Shaping a minibinder against an aldehyde-activating protein

The target is an aldehyde-activating protein from Erythrobacteraceae, or possibly one domain of it: MSYRSTCHCGTISATVSGDLPAEAMTCNCSICRRKGTVLHFVSSDEAALDAPTDKLGDYTFNKDAIHHHFCMVCGCTPFATGTDPQGNEMVAVNLRCVPECDLDQLKLTTVDGASF

The starting binder has 86 residues: GQDESPDDYLFIMMYFPPIEKAFRKAKSPDERAEAFLKYVRAMKQNHGFSSEEARRFMERILRNFKRQDIISEEELEDLLRRLREA

In silico complex, binder last:
């Protein structure tokens, strides 16, 4: 079983091994609240990225630990990449970009990143 | 404006699944504390965080775990104390 997270124009995508998740995370931090992403985290071994280098946007800030990717053609954000505490490579899959995912059925956990 | 936190909280969210998994596997509060402190050390070693930065990030994880009932208030206070000493 696999599913795809794709930008609107199809230029960049991630193919993820396994079933559609039943749970996801959101965050109220500055970048996540602007993007409205609904994230599911997988090991990079479970995700195959298809993104031409010249079309894959890459925004980083603060420690540059997370690559907030976007399609340079249509602007959608199907995935972000980074590493966990142990240095293992991870992909954050934006389930809003997975057409077969019923977002209303997800059990959402909201991470509080805005407490100041 | 620029009054929002500069921290990339997505980085912190990538810590949630592995730490939560370790907490579910642990059979005692001491085992959870040891797992947590291992992640604190890894953050400093693998990502170049100062002790102050690691404390700030890891405190936010702990407080989110408390809000989500992954840990109790007593365990939160114990882990925060250990974090200050790490």
């Amino acid at each position: 079983m696999s599913y795809r997270s794709t930008c609107h124009c199809g230029t960049i995508s991630a193919t993820v091994s396994g079933d559609l998740p039943a749970e996801a995370m959101t965050c109220n931090c500055s970048i996540c609240r602007r993007k409205g992403t609904v994230l599911h985290f997988v090991s990079s071994d479970e995700a195959a990225l298809d993104a031409p280098t010249d079309k894959l946007g890459d925004y980083t800030f603060n420690k540059d630990a997370i690559h907030h990717h976007f399609c340079m053609v249509c602007g959608c954000t199907p995935f972000a990449t980074g590493t966990d505490p142990q240095g293992n490579e991870m992909v954050a899959v934006n389930l809003r970009c997975v057409p077969e995912c019923d977002l209303d059925q997800l059990k959402l956990t909201t991470v509080d990143g805005a407490s100041f | 404006g620029q009054d929002e936190s500069p921290d990339d909280y997505l980085f912190i969210m990538m810590y949630f699944p592995p730490i939560e998994k370790a907490f579910r596997k642990a059979k005692s509060p001491d085992e959870r504390a040891e797992a947590f402190l291992k992640y604190v050390r890894a953050m400093k070693q693998n990502h170049g965080f100062s002790s102050e930065e690691a404390r700030r990030f890891m405190e936010r994880i702990l407080r989110n775990f408390k809000r989500q009932d992954i840990i109790s208030e007593e365990e939160l206070e114990d882990l925060l104390r250990r974090l200050r000493e790490a």

The site is a patch of strands and loops. The binder's first helix lies across target M25, C27, L39, F41 and I66. Its second helix meets the target loop around P85, its third runs beside target T109 to F116, and its acidic N-terminal loop reaches target R34 and N62.

All structures and binding outcomes here come from computation, and none has been measured. Each design is compared with the best so far, the incumbent, and every substitution is in the binder.

We begin with S5Y, L10F, K38T and H47V. S5 touches target F116, L10 sits among target L39, F41, I66 and H68, K38 grazes target Q86, and H47 hydrogen-bonds to the target backbone at D84. Predicted binding is reduced, and the model cannot place the binder reliably. Phenylalanine may crowd position 10, but any of the four could be responsible.

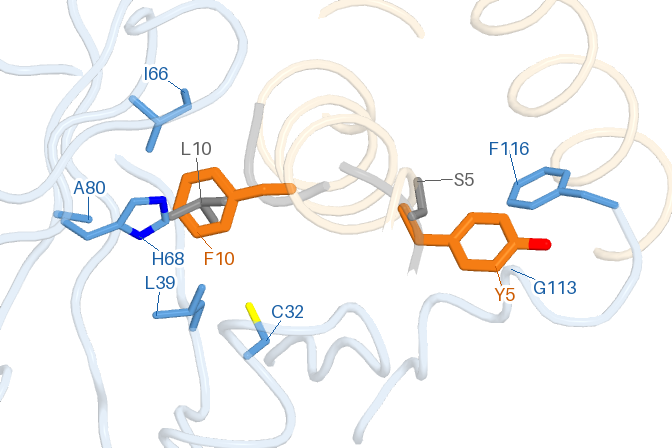
L10F and S5Y near target L39, I66, H68 and F116, with old side chains gray, new ones orange and target residues blue. These views use one predicted model apiece and draw its polar contacts as dashes; the description keeps to bonds found in a majority of the models.

Next come Y15L, R60M and N64Y. Y15 rests on target D84 and P85, while R60 and N64 hydrogen-bond to the target backbone at S115 and D112. Predicted binding is improved, so all three enter the incumbent. L15 keeps target P85, M60 keeps target F116, and Y64 lies against target T109. Binder F11 and M14 gain contacts along target T83 to P85, suggesting that closer packing outweighs the lost hydrogen bonds.

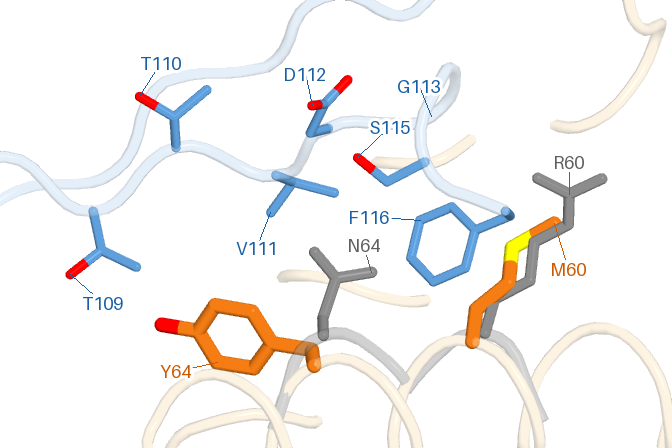
N64Y and R60M beside target T109, V111 and F116.

Now consider E4A, Y9E and R67I. E4 forms a salt bridge with target R34, Y9 covers target C27, C29 and G113, and R67 skims target S115 and F116. The result is reduced predicted binding, with no dependable docking. Losing the salt bridge and putting charge against the cysteines are both plausible costs.

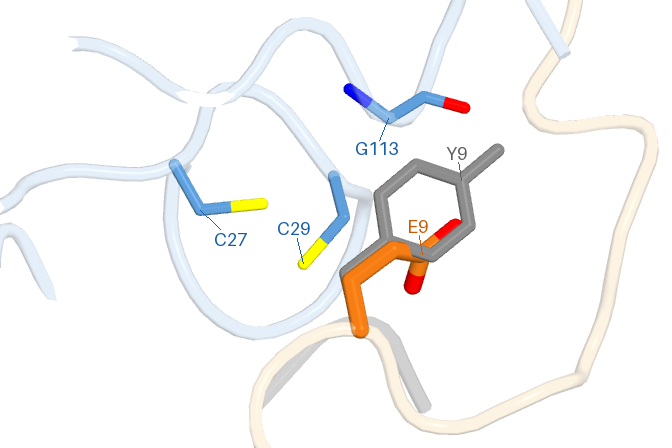
Y9E with target C27, C29 and G113.

The following design carries D3H, H47N and E53I. D3 brushes target S30, H47 bonds to the target backbone at T83 and D84, and E53 pairs with target K63. Predicted binding is reduced and the placement is uncertain. Isoleucine cannot keep the salt bridge, which may contribute.

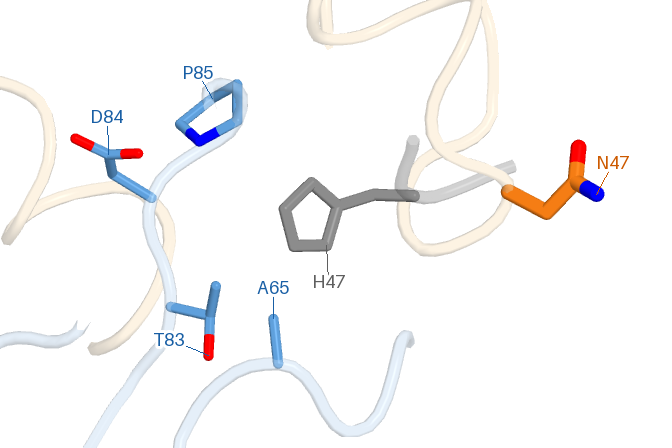
H47N near target T83, D84 and P85, with the variant laid onto the earlier design's pose.

M13Q and M14L alter the first helix. M13 contacts target M25, C27, F41 and V111, and M14 reaches target F41, I66, M90 and G82 to D84. Predicted binding is greatly reduced, leaving no trustworthy pose. Polar glutamine and shorter, branched leucine probably fit this largely nonpolar surface less well than flexible methionines.

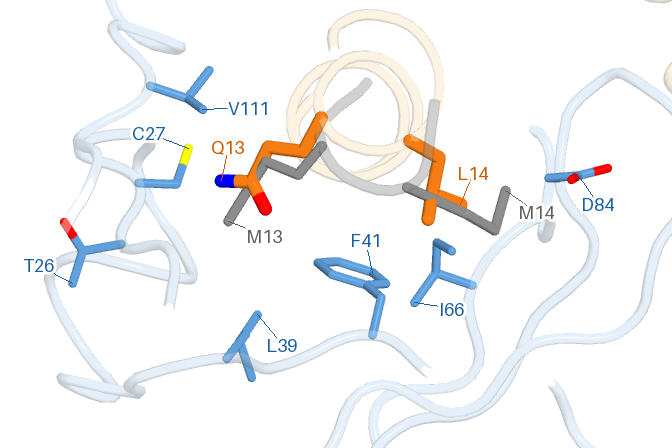
M13Q and M14L among target C27, F41, I66 and V111.

Take P6F, D8E and Y9M. The backbone of P6 bonds to target N62, D8 hydrogen-bonds to target H68, and Y9 lies on the target cysteines C27 and C29. Here predicted binding is reduced. F6 settles against target C29, I31, C32, F61 and H68, M9 moves toward target V111 and F116, and E8 has no lasting contact. The new ring may displace its neighbors, since binder L10 also loses target L39 and H68.

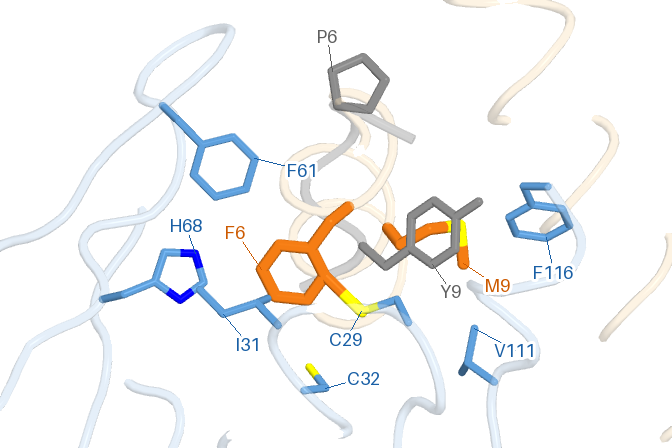
Y9M and P6F with target C29, C32, F61, H68 and F116.

With A42D, H47K and E53S, we change two residues touching target P85 and, at position 53, the partner of target K63. Predicted binding is reduced, and the binder shifts. D42 bonds to target Q86, K47 retains only target P85, and S53 meets target F116. The new contacts apparently do not repay the lost ones, which include Y9's hold on the target cysteines.

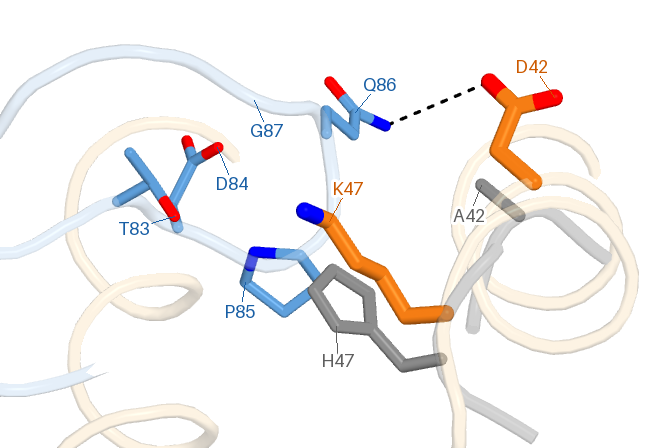
H47K and A42D by target D84, P85 and Q86, with the old binder laid onto the new pose.

D3Y and K38M affect the rim, where D3 grazes target S30, G113 and A114, and K38 touches target Q86. The pair gives reduced predicted binding and no reliable pose. Such modest contacts do not explain the loss.

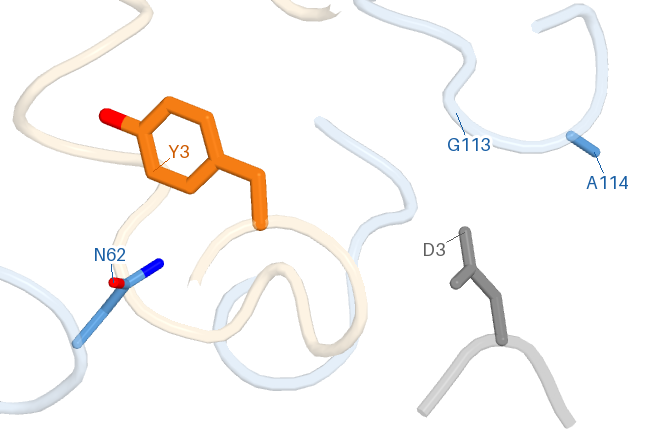
D3Y near target N62, G113 and A114, with the variant laid onto the earlier design's pose.

We turn to P6E, L10V, I12L and H47N. P6 bonds through its backbone to target N62, L10 touches target L39, I66 and H68, I12 has no regular partner, and H47 bonds to the target backbone at T83 and D84. This time predicted binding is improved, and all four are kept. E6 preserves the backbone bond, V10 adds target F41, and L12 just reaches target V111. Compact valine may seat the helix better. N47 gives up the histidine's bonds, so they appear dispensable.

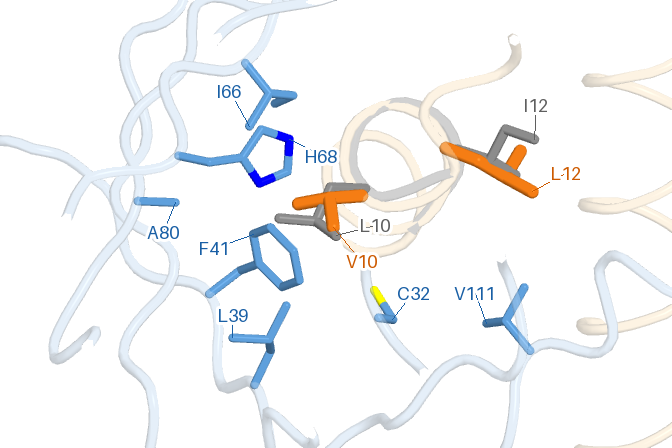
L10V and I12L with target L39, F41, I66, H68 and V111.

D3E, D7E and K38R all conserve charge. D3 now pairs with target R34, D7 brushes target F61 and N62, and K38 brushes target Q86. Predicted binding is improved, making this the incumbent. E3 loses the salt bridge and the other two remain marginal, so the contacts leave the gain unexplained.

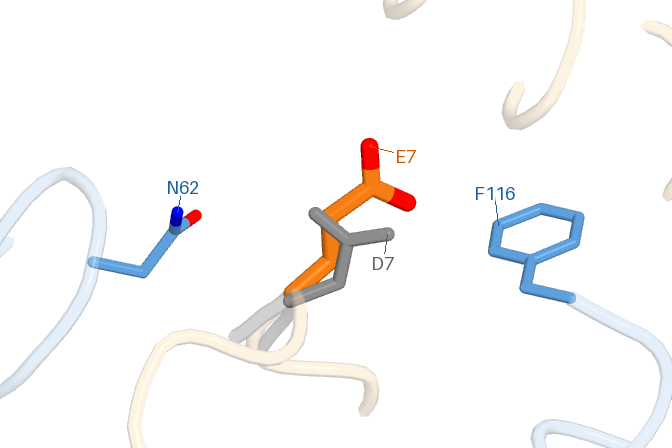
D7E with target N62 and F116.

Then we have Q2N, F11L, M13Q and P17V. Q2 is free of the target, F11 touches target A65, I66 and P85, M13 occupies its nonpolar patch, and P17 grazes target F41. Predicted binding is sharply reduced. V17 gains contact with target F41 and Q13 bonds to the target backbone at T26, but Q13 loses target C27 and L11 loses target P85. Thinner hydrophobic coverage is a likely cause.

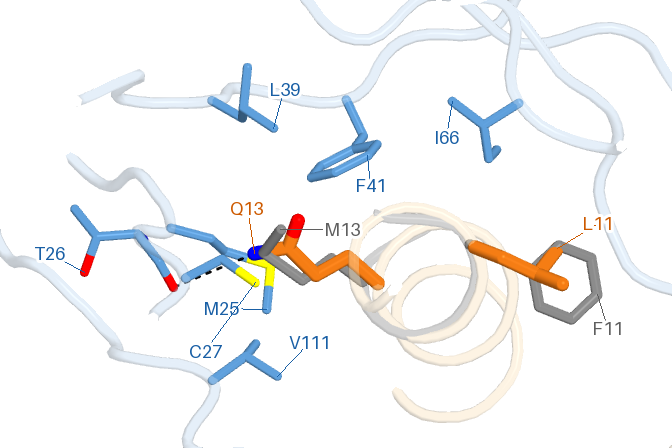
M13Q and F11L with target M25, T26, C27, F41 and I66.

Another design combines M13Q, M14L and N46H. Both methionines flank target F41, and N46 hydrogen-bonds to the target backbone at P85. We see greatly reduced predicted binding, without a credible pose. This echoes the earlier loss of both methionines, so the histidine's share is unclear.

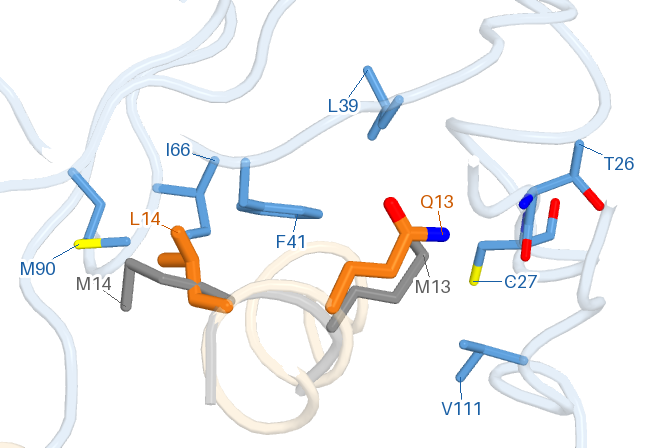
M14L and M13Q with target F41, I66, M90 and V111.

In E6Y, E7F and V10L, the two glutamates lightly touch target F61 and N62, while V10 contacts target L39, F41, I66 and H68. Predicted binding is reduced. Y6 bonds to target Y59 and F7 leans on target N62, but L10 misses target F41. Valine may be the better fit, or the loop may need its charges.

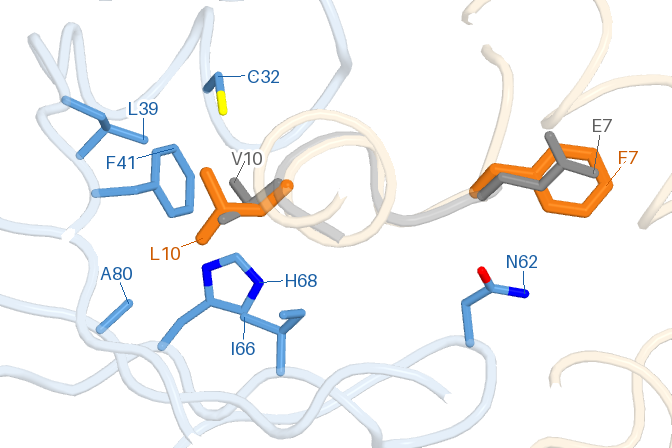
V10L and E7F with target L39, F41, N62, I66 and H68.

Consider N46H with Q68H. N46 bonds to the target backbone at P85, and Q68 only skims target K107. For this pair, predicted binding is strongly reduced. H46 bonds to the backbone of target D84 instead, and binder H68 makes no lasting contact. The ring at 46 may fit this loop less well than an amide.

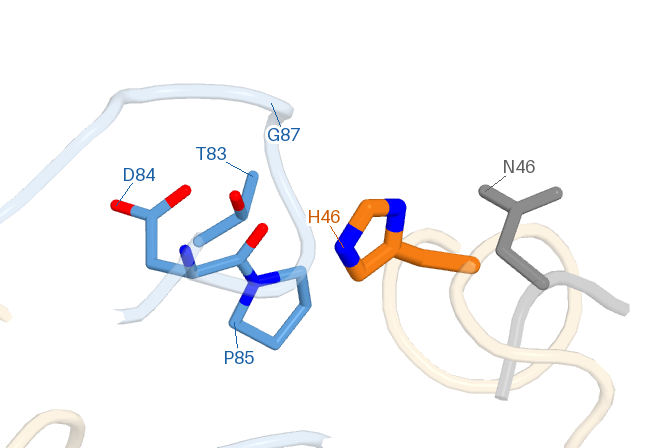
N46H beside target T83, D84, P85 and G87.

Now Y9M accompanies Q68H. Y9 covers target C27, C29 and G113, and Q68 is still at the fringe by target K107. Predicted binding is improved, and both join the incumbent. M9 keeps the tyrosine's partners and adds target F116, binder H68 grazes target T109, and binder E3 pairs with target R34. Methionine's flexibility plausibly helps, though its earlier appearance shows that context matters. Since Q68H is present here too, suspicion for the preceding loss falls on N46H.

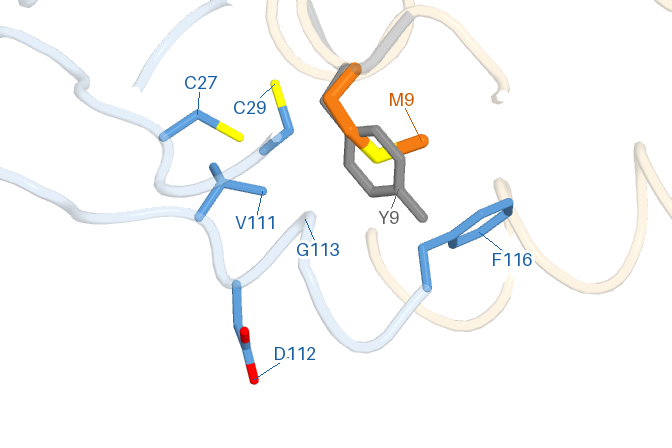
Y9M among target C27, C29, G113 and F116.

Next are S5G and M13Q. The backbone of S5 bonds to target N62, and M13 spans target M25 to C27, L39, F41 and V111. Predicted binding is reduced. G5 loses the bond, and Q13 loses target T26, C27 and L39. A looser loop and poorer nonpolar packing could both contribute.

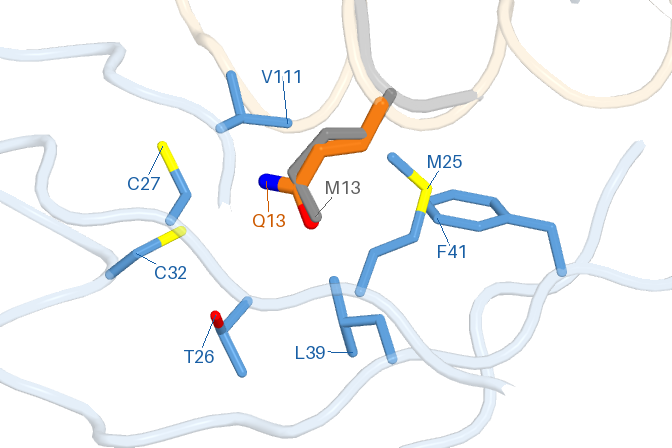
M13Q with target M25, T26, C27, L39, F41 and V111.

E6S and Y39V act at separate edges. E6 hydrogen-bonds to target S30 and N62, and Y39 lies over target P85 and Q86. Together they leave predicted binding greatly reduced. S6 keeps neither bond, and V39 only brushes target Q86. Both are probably too short to do their predecessors' jobs.

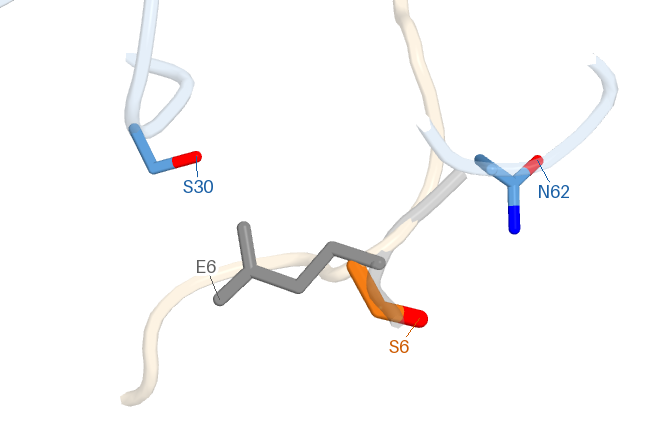
E6S with target S30 and N62.

S5G and N46H replace residues that hydrogen-bond to target N62 and to the backbone of target P85, respectively. The outcome is reduced predicted binding. Both bonds vanish, as do those from binder E3 to target R34 and binder E4 to target N62. Glycine may again leave the loop too mobile, though the histidine could share the cost.

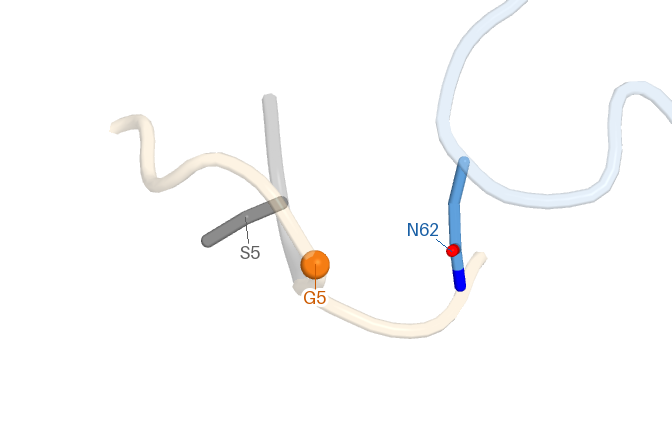
S5G beside target N62.

The best design overall is the incumbent that took on Y9M and Q68H. Its predicted binding is greatly improved over the start, and its interface is modelled with confidence.

Its sequence is: GQEESEEDMVFLMMLFPPIEKAFRKAKSPDERAEAFLRYVRAMKQNNGFSSEEARRFMEMILRYFKRHDIISEEELEDLLRRLREA

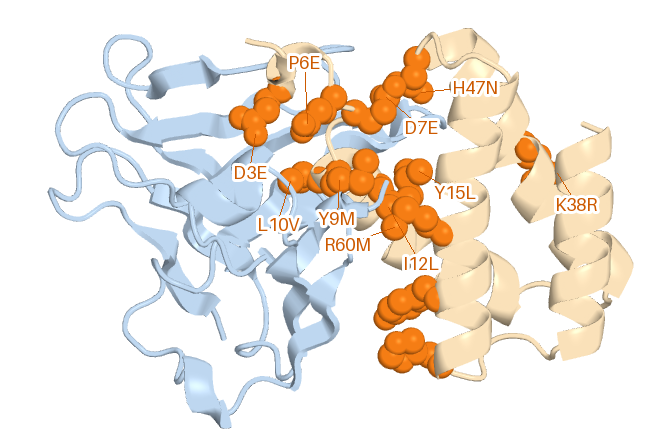
The whole final complex, with the target pale blue, the binder pale orange and side chains that differ from the start as orange spheres.

What does this target want? The predictions favor a nonpolar first helix, with methionine at 9 against target C27, C29 and F116, compact valine at 10, phenylalanine at 11, and methionines at 13 and 14 around target F41. At target P85, they favor binder L15 and Y39 for packing and N46 for a backbone hydrogen bond. Binder M60 and Y64 cover target F116 and T109, E53 pairs with target K63, and an acidic N-terminal loop engages target S30, R34, N62 and H68.

They argue against glutamine at 13, histidine at 46, glycine at 5, aromatics in the N-terminal loop, and shortening E6 and Y39 together. Since no substitution was tested alone, these preferences are inferred from combinations.